Designing a minibinder for a PASTA domain-containing protein

The target is a PASTA domain-containing protein from Lacticaseibacillus.

Target sequence: MPLVPDLRARPLAEAQLQLKTLGLVGRPIKVTAAVRYANRQPQTVLSMTPPPGQQAKTAAVVKLFYLDAKTLAASQRQAEVLAKKPTATPAHPDLAQKLPAKRHRPQLSEPVKPRELFKS

Starting binder: MEEEEYEEENEEIEQEFKDIEKLFFRYGGHNKKIRKLFKKLQYMLYAVLKNSGKPEAREKAEQEFDKLQNQLLENIEKEKELMEEQEQ

Folding the sequences together gives this model.
């Protein structure tokens, strides 16, 4: 029985072809935009289900998650929103005074966990 | 091992959430709808991380996280534009 190969970062068409030569079925599934996809290439495999290294029976389906150019653009737009937090004149004074996103670790009033702030 | 397989992916999604959290506190903290979306997003982050050993459950949690992220960012942008419009 073939092992599922590691197809992550491969072009989608090449990944599907490689699965076919192993007797497996590559099912492409387009992802929803997300900030973390802003630096990926369209039509490449982002992730797989099942993960690489499992044994698969003949004709098993391997889900290949990918993005297209439209989803990439949407992801990049979302990433720009995060990176461009200041407008030239930000300022809702009552809310923000903002703090920044800096490494300041004051937990201004966050209910949950931004422990990552104090690391960088 | 499966948890090691997801280690880099977990770091990416955690960093993504951290960046979104900064934006939430800047523009969205007083808006009830935005706070509700942020809480749901945080819950789904935990669901993604908790299901690293169950690929299909993790897949579903990631899809829901991404949907909530899109809704949250859209609403935060509206709030940001409203704040800028009132200033001008």
């Amino acid at each position: 029985m073939p092992l599922v190969p590691d197809l992550r970062a491969r072009p989608l068409a090449e990944a599907q072809l490689q699965l076919k030569t192993l007797g497996l079925v590559g099912r492409p599934i387009k992802v929803t935009a997300a900030v973390r996809y802003a630096n990926r290439q369209p039509q490449t495999v982002l992730s797989m289900t099942p993960p690489p290294g499992q044994q698969a029976k003949t004709a098993a389906v391997v889900k290949l998650f990918y993005l297209d150019a439209k989803t990439l653009a949407a992801s990049q737009r979302q990433a720009e929103v995060l990176a461009k937090k200041p407008t030239a004149t930000p300022a809702h004074p009552d809310l923000a005074q903002k703090l920044p996103a800096k490494r300041h670790r004051p937990q201004l009033s966050e209910p949950v966990k931004p422990r990552e702030l104090f690391k960088s | 091992m499966e948890e090691e397989e997801y280690e880099e992916e977990n770091e990416e999604i955690e960093q993504e959430f951290k960046d979104i959290e900064k934006l939430f506190f800047r523009y969205g903290g007083h808006n009830k709808k935005i706070r509700k979306l942020f809480k749901k997003l945080q819950y789904m982050l935990y669901a993604v991380l908790k299901n690293s050993g169950k690929p299909e459950a993790r897949e579903k949690a990631e899809q829901e996280f991404d949907k909530l992220q899109n809704q949250l960012l859209e609403n935060i942008e509206k709030e940001k534009e409203l704040m800028e419009e009132q200033e001008q």

All structures and binding outcomes here are computed predictions, and none has been checked by experiment.

1. What happens with I20P, which replaces an isoleucine in the binder's first helix that rests against target L82? Predicted binding is greatly reduced, and the starting design remains the reference for comparison. No reliable bound arrangement emerges. Proline lacks the backbone NH that a helix needs for hydrogen bonding, so it may distort the helix as well as disturb the contact.

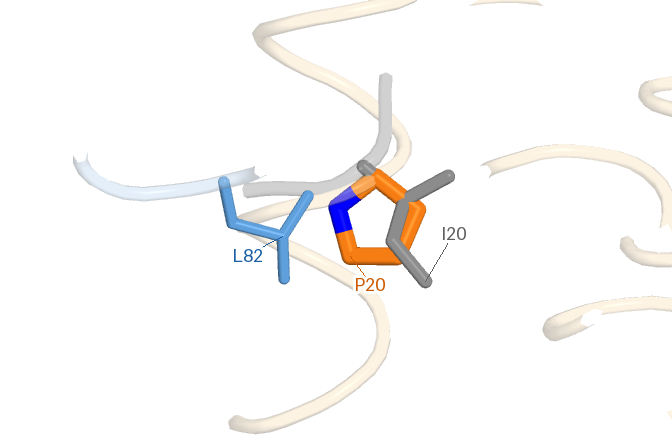
I20P beside target L82, with the old side chain in gray, the new one in orange and target residues in blue. The close-ups each come from a single predicted structure, whose polar contacts are dashed; some don't hold up in repeat predictions, and the text doesn't count them.

2. In the binder's third helix, E59 forms a salt bridge with target K63 and touches target F65, E77 touches target V81, and E87 has no lasting contact. How do E59H, E77D and E87A fare together? They are predicted to be tolerated, without gain, and are not kept. In a shifted pose, H59 loses the salt bridge but still meets F65, while D77 still meets V81. Contacts gained and lost elsewhere may balance out.

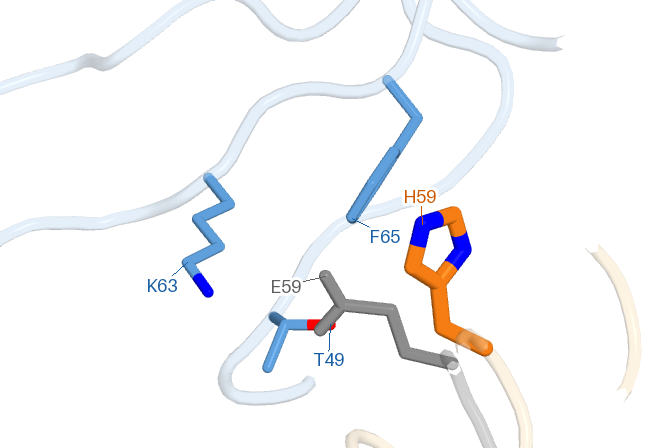
E59H with target T49, K63 and F65.

3. Binder D66, in the third helix, lies against target T32 and forms a salt bridge with target R36. What does removing its charge with D66N do? Predicted affinity increases greatly, and this candidate becomes the reference. N66 hydrogen-bonds to R36 and the T32 backbone and packs against target T32 and A34. Binder E62 now pairs with R36, although binder N70 loses its hydrogen bond to target Q78. Unlike aspartate, asparagine can donate a hydrogen bond to a backbone carbonyl, which probably suits this site.

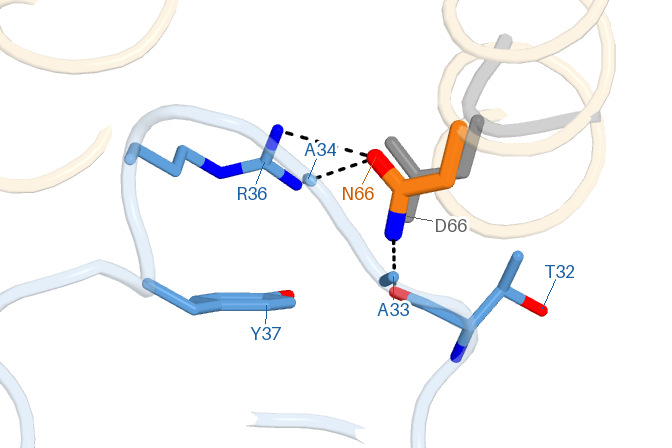
D66N with target T32, A33, A34, R36 and Y37.

4. What about E59H alone, replacing the binder glutamate that pairs with target K63 and touches F65? Predicted binding is essentially unchanged, and the reference stays. Histidine keeps only the F65 contact, and binder E62 loses its salt bridge to target R36. The charge pair with K63 therefore seems dispensable when histidine fills the position.

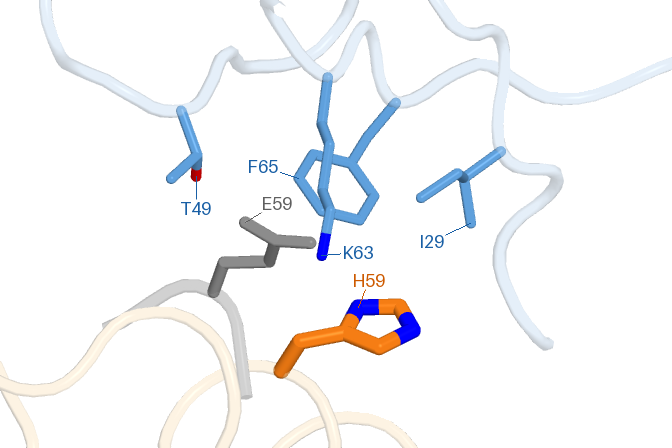
E59H with target I29, T49, K63 and F65.

5. Binder E9, in the first helix, only grazes target L46 and S47. How does E9V fare? It is strongly disfavored by the calculation and is dropped. V9 brushes target R36, and the binder shifts: E16 loses its hydrogen bond to the target V35 backbone, while E59 and Q69 lose packing against target K63 and A34, respectively. The cost may lie in these indirect losses.

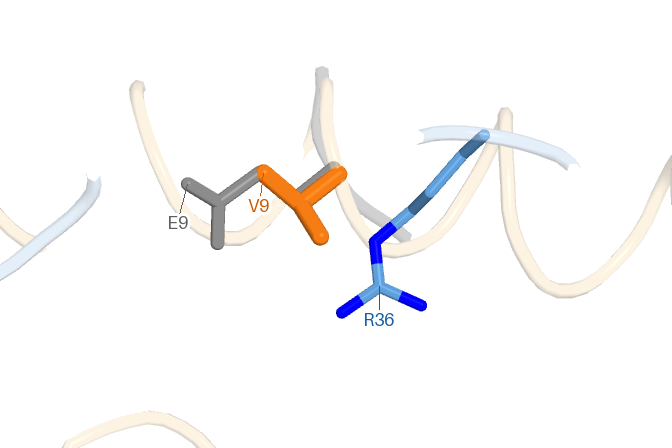
E9V near target R36, with the old binder overlaid on the new pose.

6. Binder Q69, in the third helix, sits against target A34 and V35 and hydrogen-bonds to the V35 backbone. What follows from Q69K? The mutation is predicted to be very damaging, so Q69 stays. The candidate cannot be placed on the target with confidence. A longer, charged lysine probably cannot reproduce the amide's fit against the backbone, and nearby target R36 may repel it.

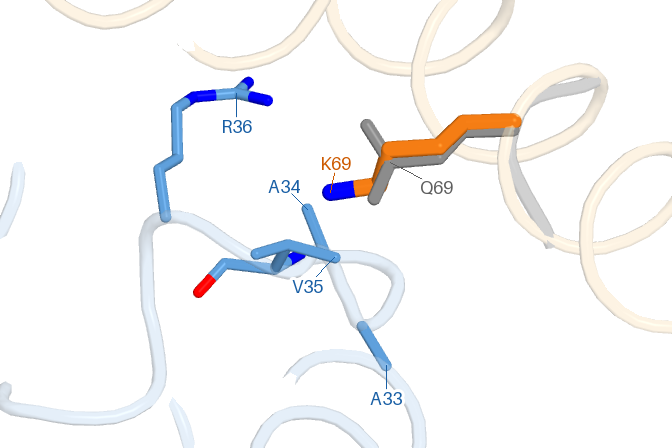
Q69K overlaid on the earlier pose, with target A33, A34, V35 and R36.

7. What does E59L do, putting a hydrophobic side chain where the binder's glutamate meets target K63 and F65? Predicted affinity decreases sharply, and the reference stands. L59 touches F65 but not K63, and binder E62 and Q69 lose contacts with target R36 and A34, respectively. Histidine also gave up K63, without penalty, so the difference may lie in leucine's shape or lack of polarity.

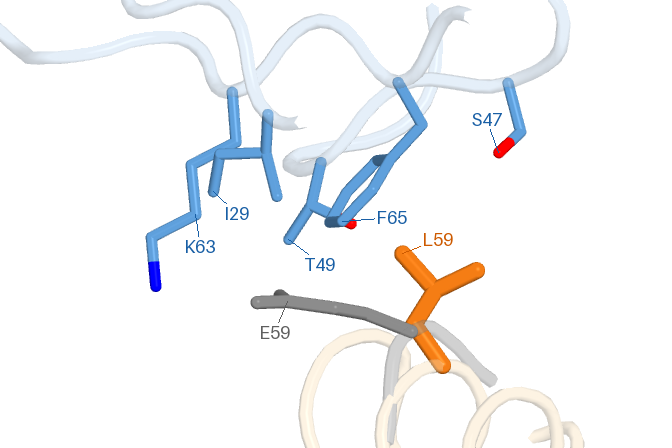
E59L with target I29, S47, T49, K63 and F65.

8. Binder Y6 lightly touches target P51, Q69 engages target A34 and V35, and L73 rests on target Q78 and V81. What comes of combining Y6L, Q69I and L73Y? The set is predicted to impair binding severely and is discarded. No dependable pose is found. Losing the Q69 amide is a plausible cause, given Q69K, but the other mutations may contribute.

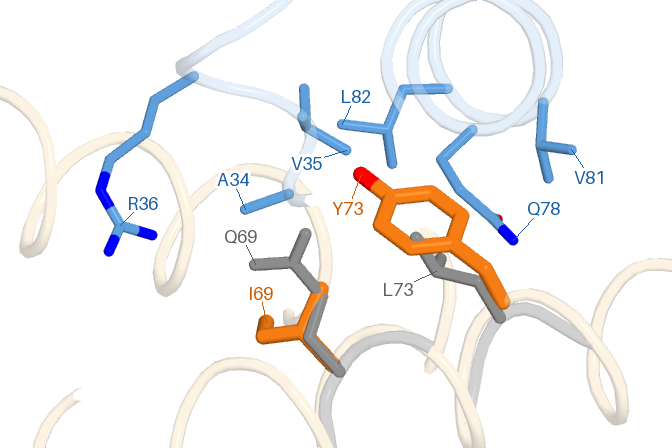
L73Y and Q69I overlaid on the earlier pose, with target A34, V35, R36, Q78, V81 and L82.

9. Binder E2 and E56 skim target Q54 and T49, respectively, while E59 contacts target K63 and F65. How does a candidate with E2D, E56D and E59V compare? Predicted binding is reduced, and none is retained. D2 touches target P51 and hydrogen-bonds to Q54, D56 pairs with K63, and V59 keeps only F65. A nonpolar residue at 59 may again be the liability, though its effect is not isolated.

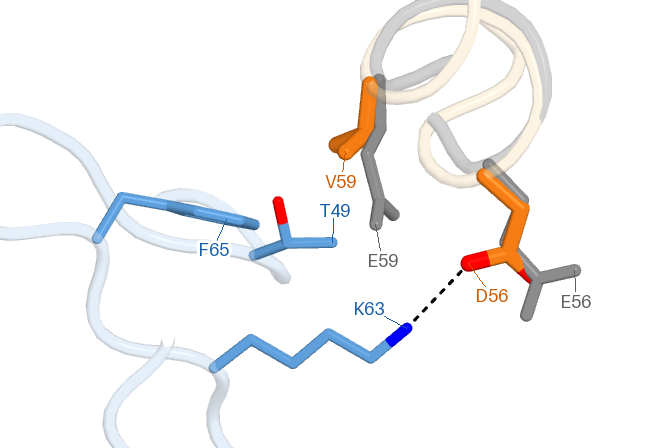
E59V and E56D with target T49, K63 and F65, the old binder overlaid on the new pose.

10. Binder P55, early in the third helix, leans on target P51. What is the effect of P55T? It is predicted to be tolerated, but does not displace the reference. T55 makes no lasting contact. As the pose adjusts, binder K54 reaches P51 and binder E59 reaches target T49, which may compensate.

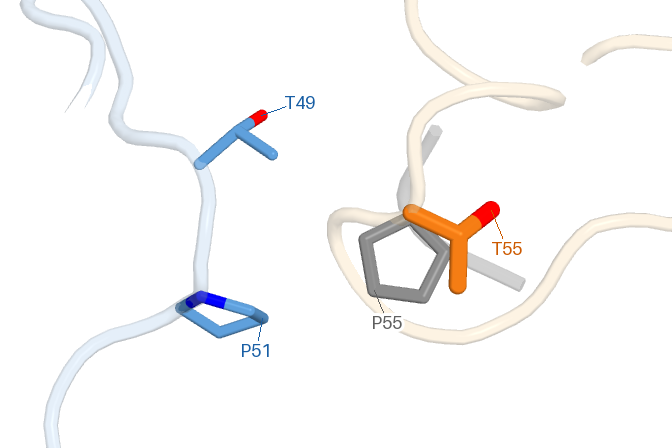
P55T with target T49 and P51.

11. What happens when L73V shortens the binder's third-helix leucine that lies against target Q78 and V81? Predicted affinity decreases, so leucine stays. V73 touches the same residues, and binder N70 even regains its hydrogen bond to Q78. The contacts do not explain the loss, although valine's shorter reach or weaker preference for helices might.

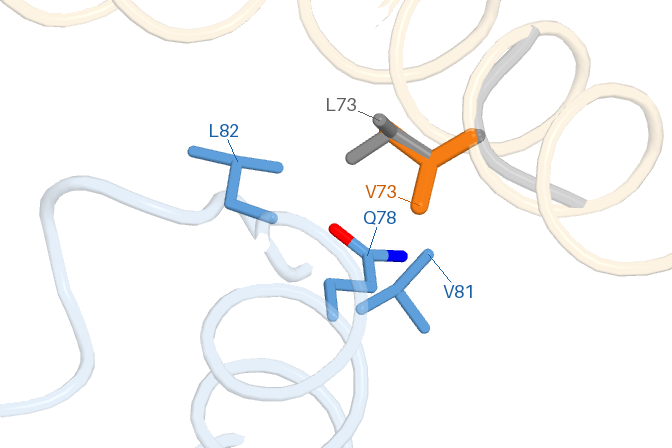
L73V with target Q78, V81 and L82, the old binder overlaid on the new pose.

12. Binder R26, in the first helix, touches target P86. What does reversing its charge with R26E do? Predicted binding is about the same, and the reference keeps R26. Glutamate also lies against P86, suggesting that this contact depends little on charge.

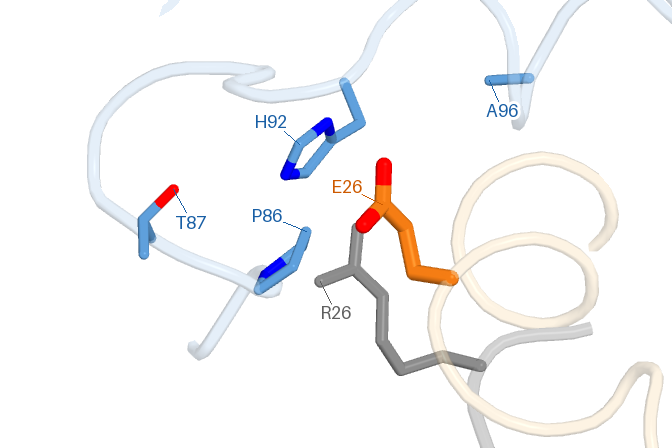
R26E with target P86, T87, H92 and A96.

13. In the binder's first helix, E16 packs against target V35 and R36, hydrogen-bonds to their backbone and forms a salt bridge with R36. Binder Y27 touches target P86, and binder E56 grazes target T49. How do E16W, Y27F and E56I fare? The calculation strongly disfavors them, and they are set aside. No convincing complex forms. Tryptophan cannot replace the carboxylate's polar bonds, making E16W the likeliest cause, though it is not tested alone.

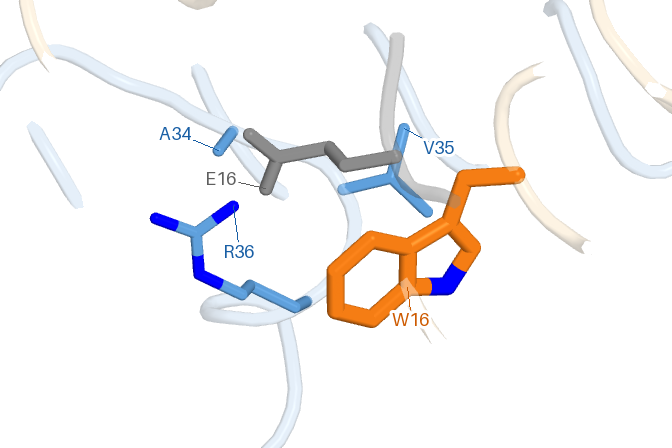
E16W with target A34, V35 and R36.

14. What about E16K, L73A and E77D, where binder E16 holds target V35 and R36, L73 meets target Q78 and V81, and E77 also meets V81? Together they are predicted to be highly damaging, and the reference is retained. The binder's placement becomes uncertain. Lysine would bring a positive charge to R36 and alanine would remove packing surface, so either or both could be responsible.

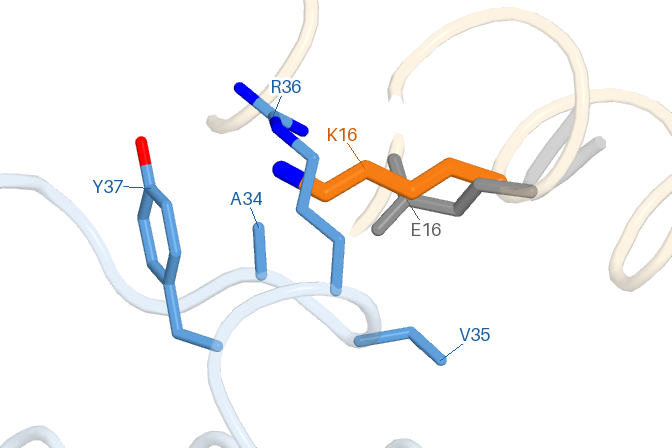
E16K overlaid on the earlier pose, with target A34, V35, R36 and Y37.

15. What results from I20M, which exchanges the binder's isoleucine against target L82 for another hydrophobic residue? Predicted affinity falls steeply, and I20 stays. As with proline, no trustworthy pose appears. Methionine suits helices, so helix disruption is unlikely to explain both results. The site probably depends on isoleucine's compact, branched shape.

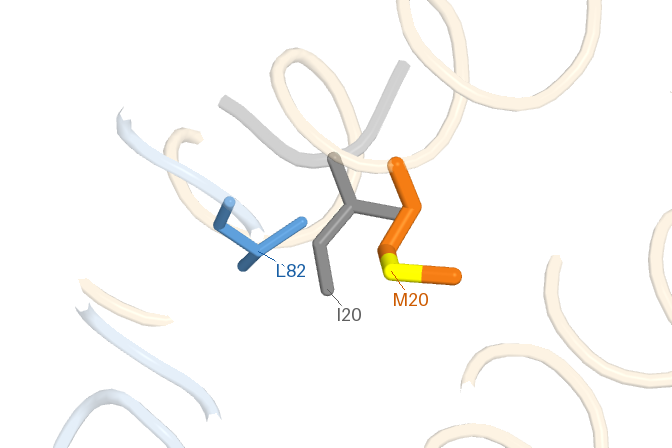
I20M beside target L82.

16. Binder E5, near the start of the first helix, makes only glancing contact with target R8 in the reference. How does E5F fare? It is predicted to improve binding, and this candidate becomes the reference. F5 packs against target R8, M48, P51 and P52. Its aromatic ring probably covers this largely nonpolar patch better than a charged glutamate can.

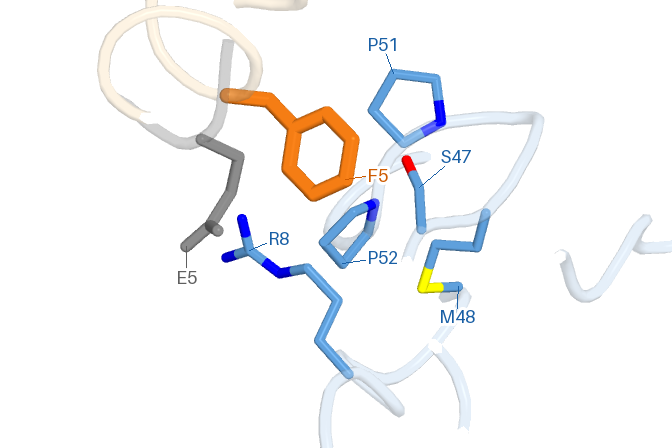
E5F with target R8, S47, M48, P51 and P52, the old binder overlaid on the new pose.

17. Binder E2 now rests on target P51, while binder D19 and Q63 just brush target L82 and T32, respectively. What do E2A, D19G and Q63E do together? They are predicted to be advantageous, and all enter the reference. The pose shifts, A2 only grazes P51, and G19 and E63 remain marginal contacts. These contacts do not explain the gain, and no single mutation can be credited.

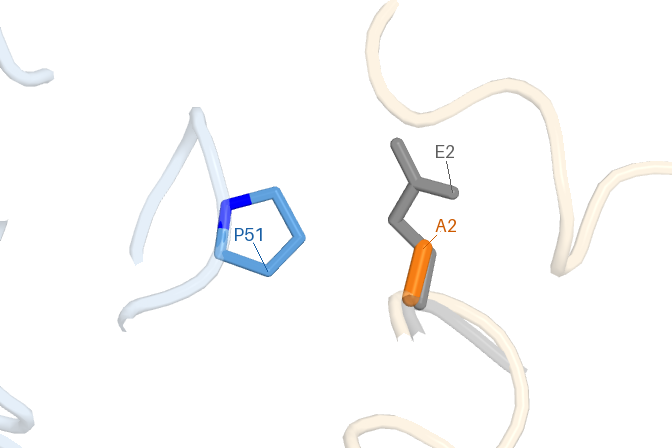
E2A near target P51, with the old binder overlaid on the new pose.

18. Binder E84, late in the third helix, has no persistent partner on the target. What is the effect of E84A? Predicted binding is essentially unchanged, and the mutation is not adopted. Binder Y27 gains contact with target P86, but A84 also lacks a partner, probably because it lies outside the interface.

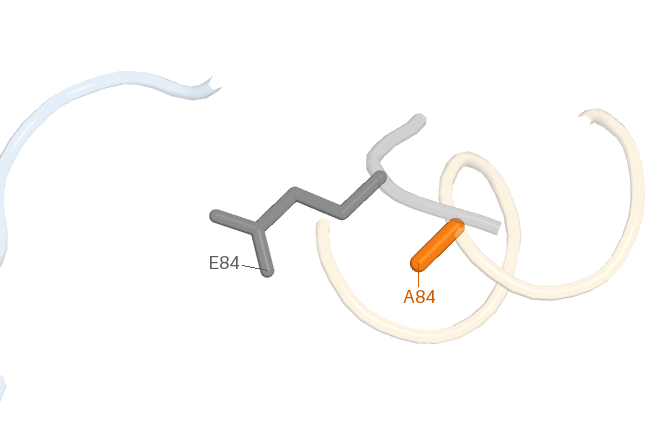
E84A with the old binder overlaid on the new pose and no target residue near enough to draw.

19. What does E77D do alone, shortening the binder glutamate that touches target V81? It is predicted to be tolerated, without benefit, so the reference keeps E77. D77 still reaches V81, which binder L73 now also touches, and binder E9 trades a hydrogen bond with target S47 for a salt bridge with target R36. Either acidic side chain seems adequate at 77.

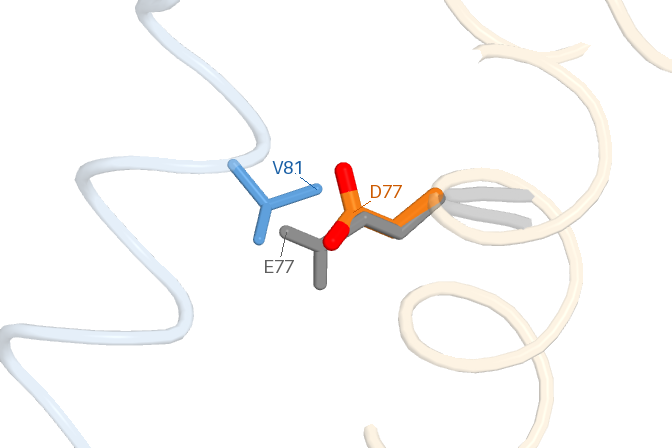
E77D near target V81, with the old binder overlaid on the new pose.

The best design overall is candidate 17, which carries E2A, E5F, D19G, Q63E and D66N and is predicted to bind far better than the start.

Final binder: MAEEFYEEENEEIEQEFKGIEKLFFRYGGHNKKIRKLFKKLQYMLYAVLKNSGKPEAREKAEEEFNKLQNQLLENIEKEKELMEEQEQ

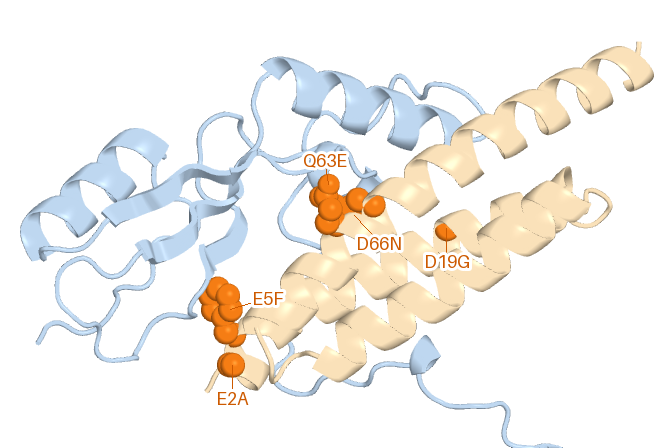
The whole final complex, with the target in pale blue, the binder in pale orange and side chains that differ from the start as orange spheres.

The predictions favor a binder that meets target T32 through R36 with well-placed polar groups: glutamate at binder position 16, asparagine at 66 and glutamine at 69, all hydrogen-bonding to the target backbone. Binder N70 adds bonds to target A33 and Q78, while binder E12 and E62 pair with target R40 and R36, respectively.

Around this polar center, they favor hydrophobic side chains of particular shapes: phenylalanine at 5 on the patch around target M48 and P51, isoleucine at 20 against target L82, and leucine at 73 against target Q78 and L82. Position 59, beside target K63 and F65, appears to need a polar residue such as glutamate or histidine. Binder positions 26, 55, 77 and 84 accept the substitutions tried.

The calculations argue against proline or methionine at 20, valine at 9 or 73, leucine at 59 and lysine at 69. Replacing E16 also looks unfavorable, although that evidence comes only from combined mutations.